Nanobody design against a YopX domain protein

The site on this metagenomic YopX domain-containing protein combines aromatic and aliphatic side chains, mostly on strands, with acidic loops and a partly polar helix. A binder has to cover the greasy surface without stranding polar groups away from water. All structures and binding effects here are model predictions, so experiments may show something different.

Target sequence: MNNIKFRQAIFLGDEFHHWHYWGFIDGAFIGPETNLSSTSEALKNSQMFTTLLDKNKARIYEGDKVKDWHNDYKAVVVEWDEGWSGFAPFINFTNHHQSDMTEVIGNIYESD

Starting nanobody: EVQLVESGGGLVQAGGSLRLSCVASGITLSNNLVAWYRQPPGNERDWVATIFRSLTGYADSVKGRFTVSRDNAKNTLYLQMNSLEPEDTATYYCWDFRNAIWGQGTLVTVSS

Computed backbone of the complex, before any changes:
């Protein structure tokens, strides 16, 4: 399945305005929004879909803030981990976190 | 200077296989969003395959027959093409989304 999908944060001035969703759509790979920014800037503001859903069936993206109920609900930012080729906190060989036991509570662009 | 150089094209009979290479210089391909496109004679460039981190995506017309991969030590993107069909005849290009650059292309001709 082609699960390479992104959301790109679109700003008006310094303020977050909305998400532009891009990547694999309807059998084609669609690029980011570049009307107001370079491709490099658009990619910098894009967050990858992890292919995981939280306990409420919400899609979990890189840059989301999630809480794990076993750890006093302290928020953790979802980040790509080069060493494990996966998204912390959900992947490593000793990881006990399951995405369907977590909750998305914000992200690095909208919670600020 | 930033360059992408494709190679490995040629003439092959239907049912055959080829492996294309795309060697990058002046940029590092690891962690980049990179893709293969192809341009059939007299037609537009069509997306073929994309690799990003641990994920790959394929156009429906090549899924199951083509495999995209990357060798970070050689700074090289590969496209393994199996079970080739005459409709796969095209000039194949690699594309790096971050730098918005194309290679020069390598011609693949599949005879019946």
């Amino acid at each position: 399945m082609n699960n390479i999908k992104f959301r790109q944060a679109i700003f008006l001035g310094d303020e977050f305005h909305h998400w532009h969703y891009w990547g694999f759509i309807d059998g084609a790979f669609i690029g980011p929004e570049t009307n107001l920014s370079s491709t490099s800037e658009a990619l910098k503001n894009s967050q990858m879909f992890t292919t995981l859903l939280d306990k409420n069936k919400a899609r979990i993206y890189e840059g989301d803030k999630v809480k794990d109920w076993h750890n006093d609900y302290k928020a953790v930012v979802v980040e790509w981990d080069e060493g494990w080729s996966g998204f912390a906190p959900f992947i490593n060989f000793t990881n006990h976190h399951q995405s369907d036991m977590t909750e998305v509570i914000g992200n690095i662009y909208e919670s600020d | 200077e930033v360059q992408l150089v494709e190679s490995g094209g040629g003439l092959v009979q239907a049912g055959g296989s080829l492996r294309l290479s795309c060697v990058a210089s002046g940029i590092t391909l690891s962690n980049n969003l990179v893709a293969w496109y192809r341009q059939p004679p007299g037609n537009e460039r069509d997306w073929v395959a994309t690799i990003f981190r641990s994920l790959t995506g394929y156009a429906d017309s090549v899924k199951g027959r083509f495999t995209v991969s990357r060798d970070n030590a050689k700074n090289t993107l590969y496209l393994q093409m199996n079970s080739l069909e005459p409709e796969d005849t095209a000039t194949y290009y690699c594309w790096d989304f971050r730098n918005a650059i194309w290679g020069q292309g390598t011609l693949v001709t599949v005879s019946s």

Numbering runs sequentially along each chain, without an antibody scheme. Each mutant is made from, and compared with, the best design so far, called the template.

1. F52Y/L55M/A59I changes CDR2, where Phe52 rests on target Phe6 and Met48, Leu55 lies against target Ile4 and Met48, and Ala59 makes no lasting contact. With these swaps, the template is predicted to be outperformed as a binder. Tyr52 keeps the same partners, Met55 adds target Asn3 and Thr51, and Ile59 stays clear. Methionine's longer reach may help, though no swap is isolated. All three carry forward.

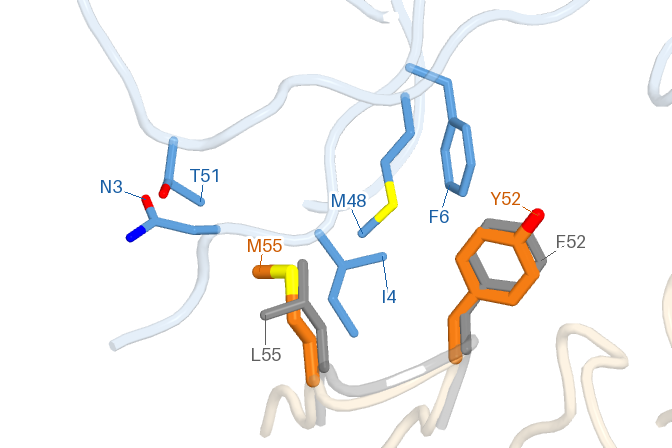
L55M and F52Y near target Asn3, Ile4, Phe6, Met48 and Thr51, with old side chains gray, new ones orange and the target blue. These views use one predicted model apiece and draw its polar contacts as dashes; a bond that most other predictions lack is treated as absent in the text.

2. S54G/R98N replaces CDR2 Ser54, which grazes target Trp80, and CDR3 Arg98, which packs against Leu43 on the target helix. Predicted binding is greatly improved. Gly54 makes no steady contact, Asn98 still meets Leu43, and binder Phe97 gains target Trp22. A smaller, neutral residue at 98 may let CDR3 settle closer, but Gly54 could also contribute. This mutant becomes the template.

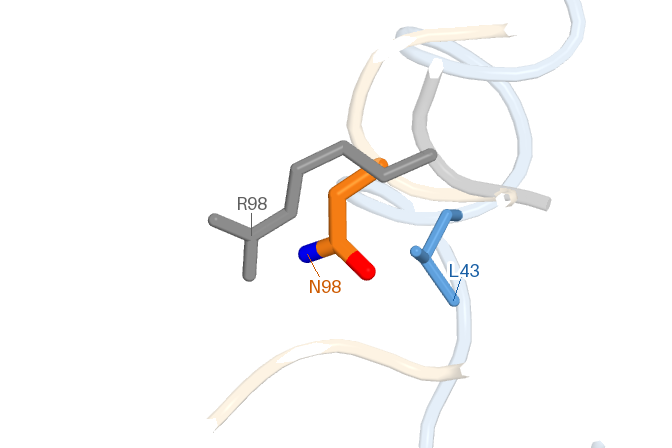
R98N beside target Leu43.

3. Y52I removes the ring lying on target Phe6 and Met48. With the template as baseline, it lowers predicted affinity. Ile52 touches target Ile4 and Met48 but misses Phe6, while binder Thr50 loses target Ile4 and binder Phe97 loses target Trp22. A branched aliphatic chain seems a poor substitute for ring-to-ring packing.

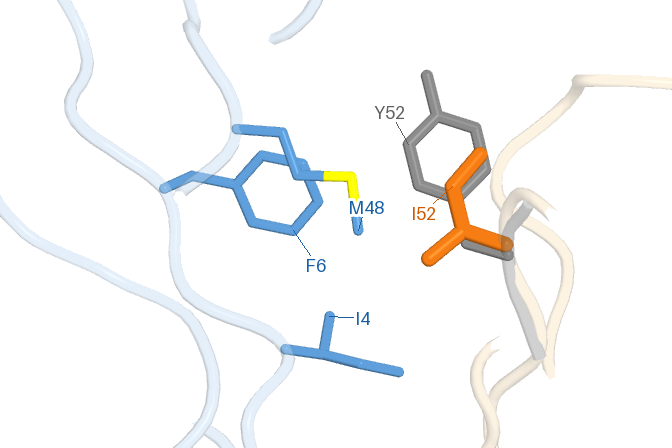
Y52I among target Ile4, Phe6 and Met48.

4. N31H/I51S alters CDR1 Asn31, which brushes target Glu82, and CDR2 Ile51, which has no steady partner on the target. The mutant is expected to roughly match the template as a binder. His31 packs and hydrogen-bonds with Glu82, and Ser51 makes no contact. The extra bond may gain little over bonding to water, or Ser51 may offset it. Neither swap is kept.

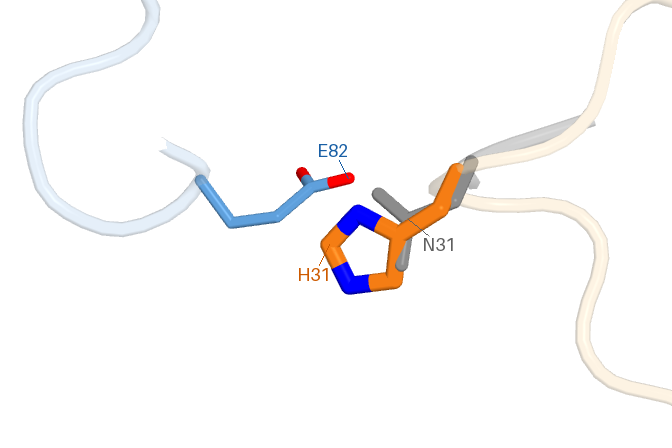
N31H beside target Glu82.

5. N31S/A100Y changes two residues that only skim the target, Asn31 at Glu82 and CDR3 Ala100 at Thr39. Modelled binding is impaired. Ser31 remains marginal and Tyr100 packs against Thr39, but binder Phe97 loses target Trp22. The added bulk may nudge CDR3 off its aromatic partner, although the swaps are not tested separately.

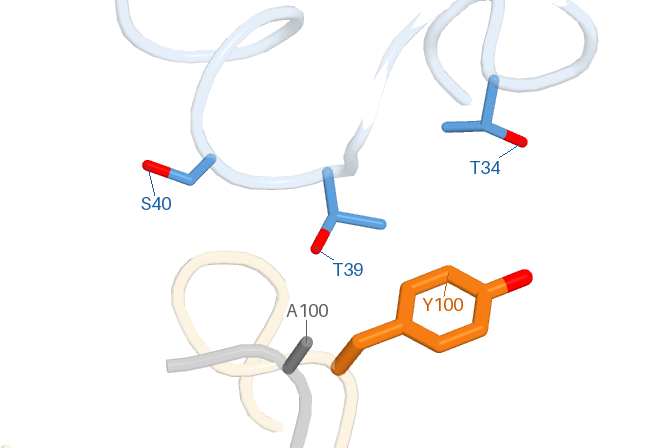
A100Y near target Thr34, Thr39 and Ser40.

6. Y58F removes the hydroxyl from a CDR2 residue that makes a backbone hydrogen bond to target Asn2. Computed affinity stays near baseline. Phe58 keeps the bond, as expected for a contact that does not use the hydroxyl. The template retains tyrosine.

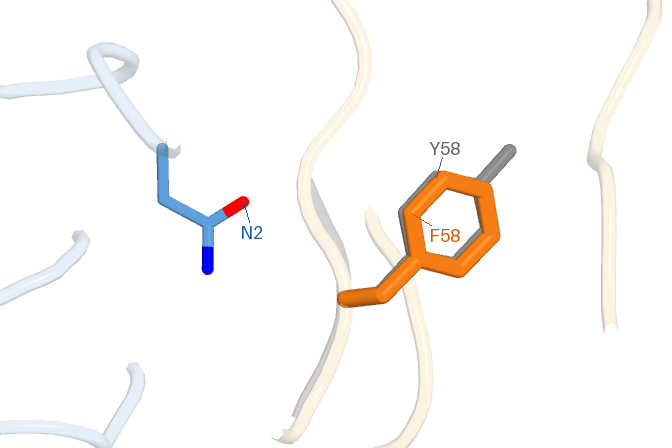
Y58F beside target Asn2.

7. T56G/G57M changes neighboring CDR2 residues that both lightly touch target Met1, Asn2 and Ile4. The template is predicted to be by far the better binder. The pose shifts, leaving Gly56 without a partner and Met57 grazing target Met48. Binder Asn98 gains target Thr39, but binder Thr50 and Met55 lose target Ile4, and binder Arg53 loses target Trp80. A long side chain at 57, a looser backbone at 56, or both may unseat the loop.

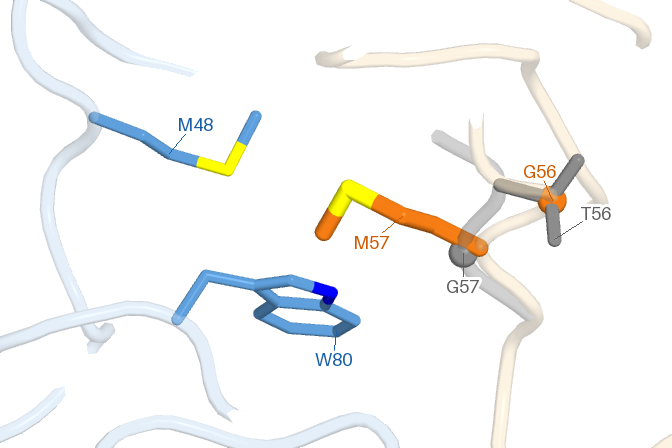
G57M and T56G near target Met48 and Trp80, with the template overlaid on the mutant's pose.

8. T50R/Y52F/G57L replaces CDR2 Thr50, which sits on target Ile4, Tyr52, on target Phe6 and Met48, and Gly57, which skims the target's N-terminus. Predicted binding is severely impaired, and no reliable pose emerges. Phenylalanine at 52 is accommodated in the starting design, so the likelier causes are a large charged residue on hydrophobic surface at 50 or crowding at 57.

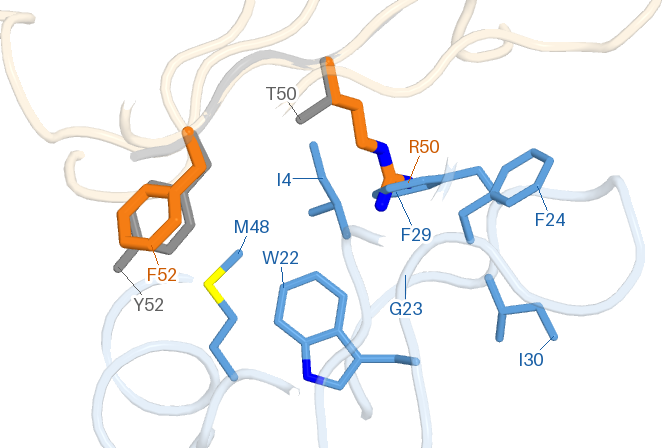
T50R and Y52F overlaid on the template's pose, near target Ile4, Trp22, Phe24, Phe29 and Met48.

9. L33S/T50N/R53K alters CDR1 Leu33, which contacts target Phe6, Trp22 and Leu43, along with Thr50, on target Ile4, and Arg53, which lies on target Trp80 and forms a salt bridge with target Glu62. The swaps sharply lower predicted affinity, and the model cannot place the mutant confidently. Serine and asparagine offer less nonpolar surface, and lysine keeps the charge but lacks arginine's flat guanidinium group. Any of these could matter.

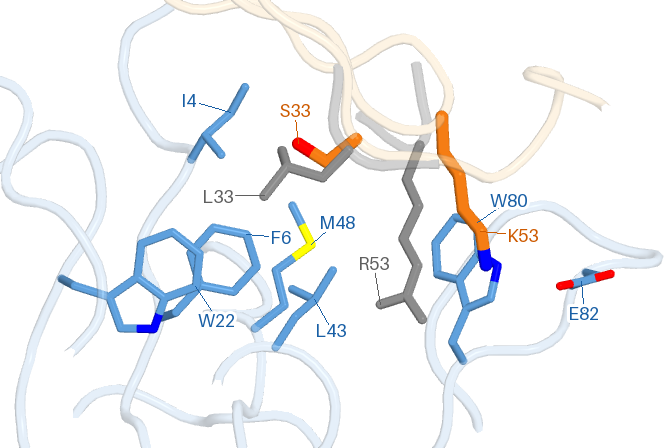
R53K and L33S overlaid on the template's pose, near target Phe6, Trp22, Leu43, Trp80 and Glu82.

10. L33W enlarges the side chain that meets target Phe6, Trp22 and Leu43. The template is expected to remain much the better binder. Trp33 keeps these partners and adds target Phe29, but binder Trp47, Thr50 and Phe97 lose target Phe29, Ile4 and Trp22, respectively. The indole probably acts as a wedge, gaining contact at its neighbors' expense.

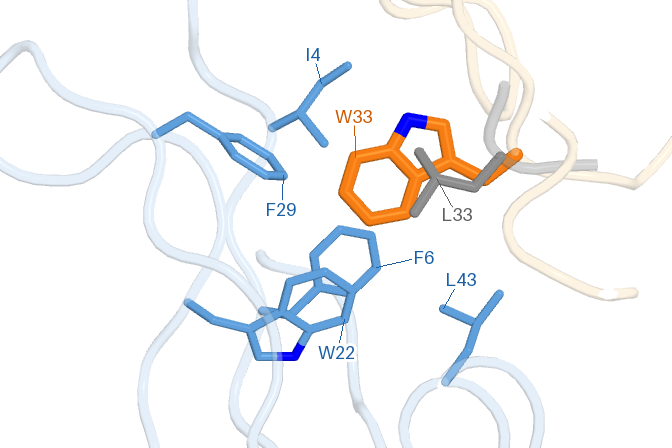
L33W among target Ile4, Phe6, Trp22, Phe29 and Leu43.

11. Y52V puts a small branched residue in place of the ring on target Phe6 and Met48. Computed binding is impaired. Like isoleucine, Val52 contacts target Ile4 and Met48 without reaching Phe6, and binder Phe97 again loses target Trp22. Both results suggest that hydrophobicity alone is not enough here.

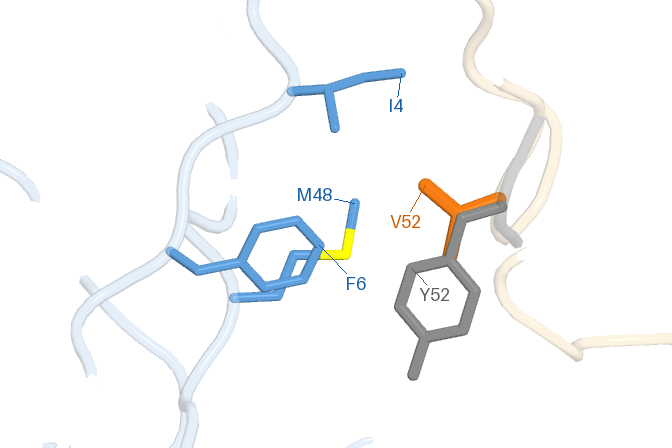
Y52V among target Ile4, Phe6 and Met48.

12. G57T adds a side chain where glycine only brushes target Met1, Asn2 and Ile4. The swap raises predicted affinity over the template. Thr57 hydrogen-bonds to the backbone of Asn2 and packs against target Ile4 and Phe24. Binder Leu33 and Phe97 also gain Phe24, and framework Trp47 gains target Gly27, although binder Thr50 loses Ile4 and binder Tyr58 loses its bond to Asn2. Threonine's hydroxyl and methyl seem well suited to a spot where exposed backbone borders greasy side chains. This mutant becomes the template.

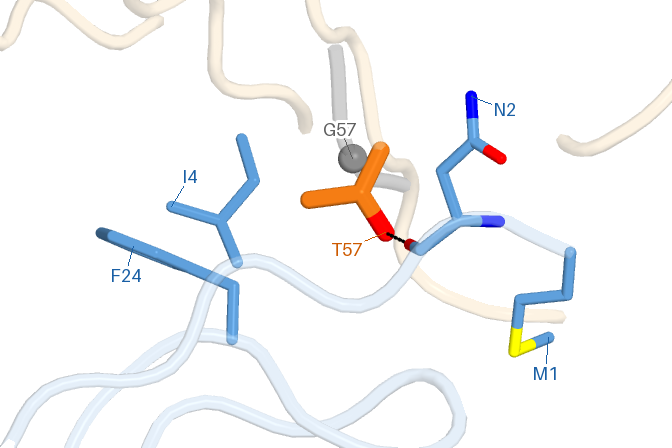
G57T near target Met1, Asn2, Ile4 and Phe24.

13. Y52N/T57L/F97W replaces Tyr52, now on target Ile4, Phe6 and Met48, Thr57, on target Asn2, Ile4 and Phe24, and CDR3 Phe97, on target Trp22, Phe24, Phe29 and Thr39. The template is predicted to bind far better, and the mutant has no dependable pose. It gives up the ring at 52 and the hydroxyl at 57, so tryptophan at 97 cannot be judged alone.

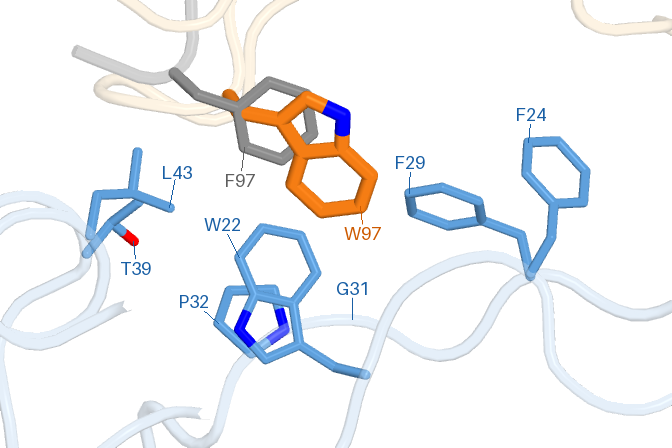
F97W among target Trp22, Phe24, Phe29, Thr39 and Leu43.

14. T50W/Y58H/F97I changes Thr50, now against target Phe24, Tyr58, which grazes target Gly27, and Phe97 in the target's aromatic cluster. Modelled binding is heavily impaired, with no trustworthy placement. Tryptophan may overfill position 50 while isoleucine covers less of the cluster, but their effects cannot be separated from that of His58.

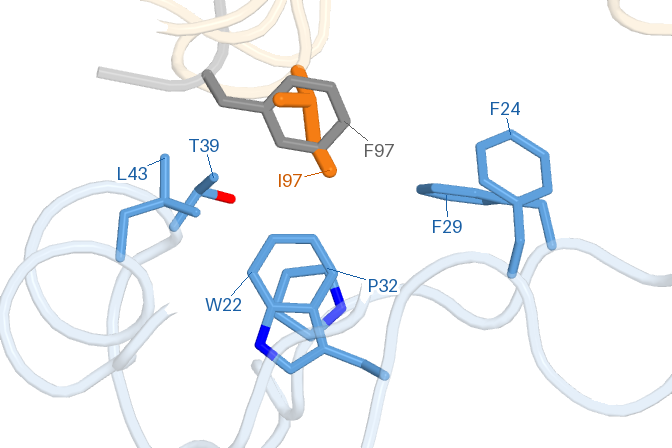
F97I among target Trp22, Phe24, Phe29, Thr39 and Leu43.

15. T57V/F97I/N98Y alters Thr57, bonded to target Asn2, Phe97, in the aromatic cluster, and Asn98, which touches target Leu43 and now makes a backbone hydrogen bond to target Ser40. Predicted affinity falls far below baseline, and the pose is unresolved. Valine has threonine's shape without its hydroxyl, isoleucine lacks a ring, and tyrosine may crowd the helix. All three are plausible causes.

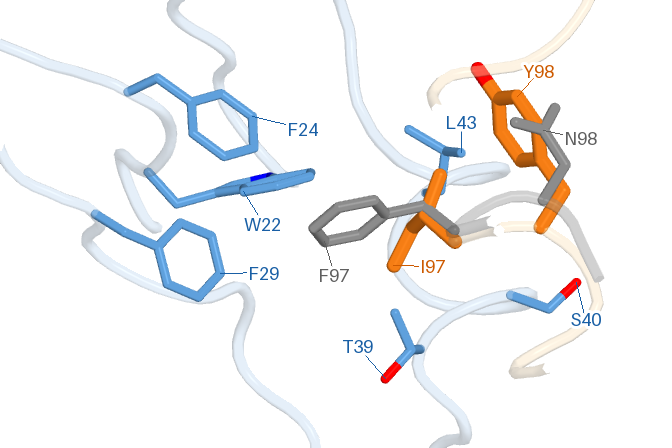
F97I and N98Y overlaid on the template's pose, near target Trp22, Phe24, Phe29, Ser40 and Leu43.

16. F97V shrinks the residue spanning target Trp22, Phe24, Phe29 and Thr39. The template is computed to be the better binder by a wide margin. Val97 holds only Phe24. Binder Ala35, Thr50 and Trp95 pick up target Phe24, Ile4 and Phe29, respectively, but binder Asn31 loses its hydrogen bond and packing with target Glu82, and binder Leu33 loses target Leu43. This single swap points to the phenyl ring as an anchor for the wider interface.

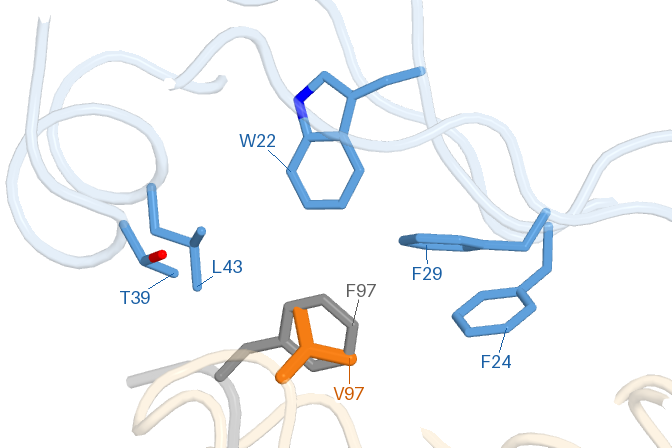
F97V among target Trp22, Phe24, Phe29, Thr39 and Leu43.

17. T57V/I59N/F97T replaces Thr57, at target Asn2, Ile4 and Phe24, Ile59, which skims target Gly27, and Phe97 in the aromatic cluster. Predicted binding is strongly impaired, and no convincing complex forms. Given the valine result at 97, a similarly small but more polar threonine could account for this, though the other swaps may add to it.

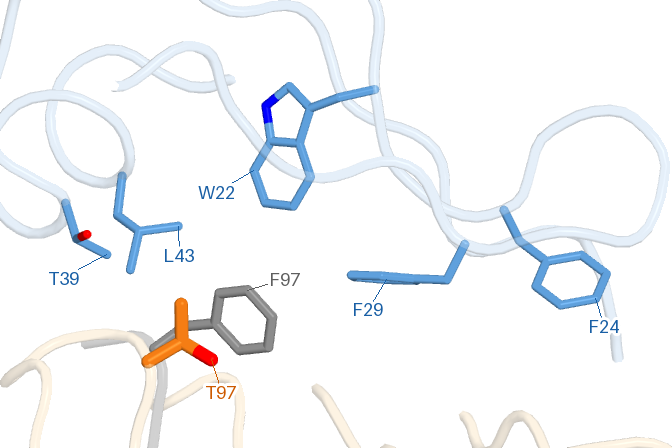
F97T among target Trp22, Phe24, Phe29, Thr39 and Leu43.

18. N98R restores the starting residue where asparagine meets target Ser40 and Leu43. It greatly lowers predicted affinity, leaving no well-defined pose. Arginine's length or charge probably fits poorly against this helix, which supports a role for R98N in the gain from mutant 2.

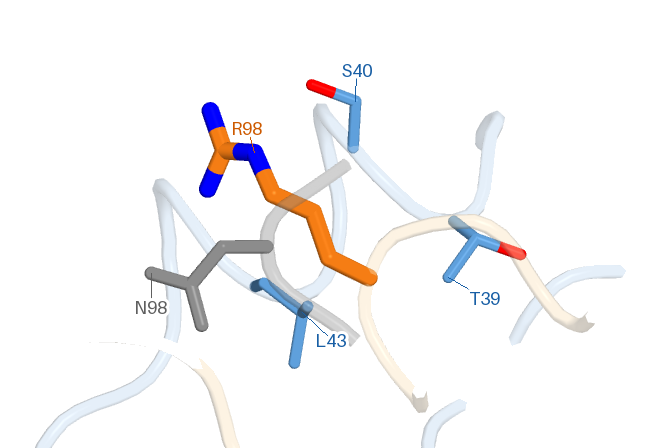
N98R near target Thr39, Ser40 and Leu43.

19. T50D introduces a carboxylate where threonine rests on target Phe24. The template is expected to bind far better. Asp50 lies against target Ile4 instead, and binder Phe97 gains target Pro32, but binder Asn31 loses target Glu82 and binder Leu33 loses target Leu43. Burying a charge among nonpolar side chains is the likely cost.

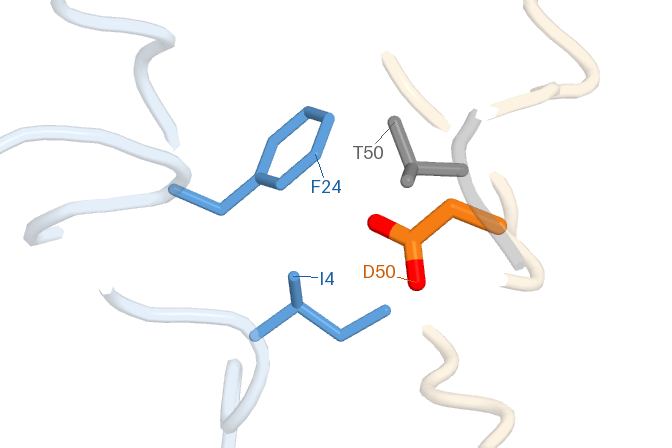
T50D beside target Ile4 and Phe24.

The best design overall is mutant 12, carrying F52Y/S54G/L55M/G57T/A59I/R98N. It has a confidently modelled interface and is predicted to bind far better than the starting nanobody.

Final sequence: EVQLVESGGGLVQAGGSLRLSCVASGITLSNNLVAWYRQPPGNERDWVATIYRGMTTYIDSVKGRFTVSRDNAKNTLYLQMNSLEPEDTATYYCWDFNNAIWGQGTLVTVSS

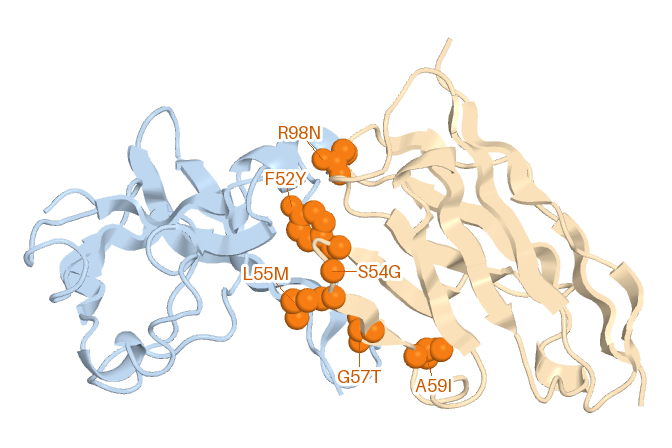
The final complex, with the target pale blue, the binder pale orange and side chains that differ from the start as orange spheres.

The predictions favor a closely fitted hydrophobic center. Binder Phe97 spans target Trp22, Phe24 and Phe29, an aromatic ring at binder position 52 reaches target Phe6, and binder Leu33 fits among them better than tryptophan does. Binder Trp47 and Met55 extend the cover, though neither is tested alone. Small, neutral residues are favored at three binder positions: threonine at 50, threonine at 57 to bond with the backbone of target Asn2, and asparagine at 98 against the helix. Binder Arg53 pairs with target Glu62, but its individual value is untested, while Tyr58 can lose its hydroxyl. The predictions argue against small branched residues at 52 or 97, charge at 50, arginine at 98, and bulk that gains one contact by displacing others.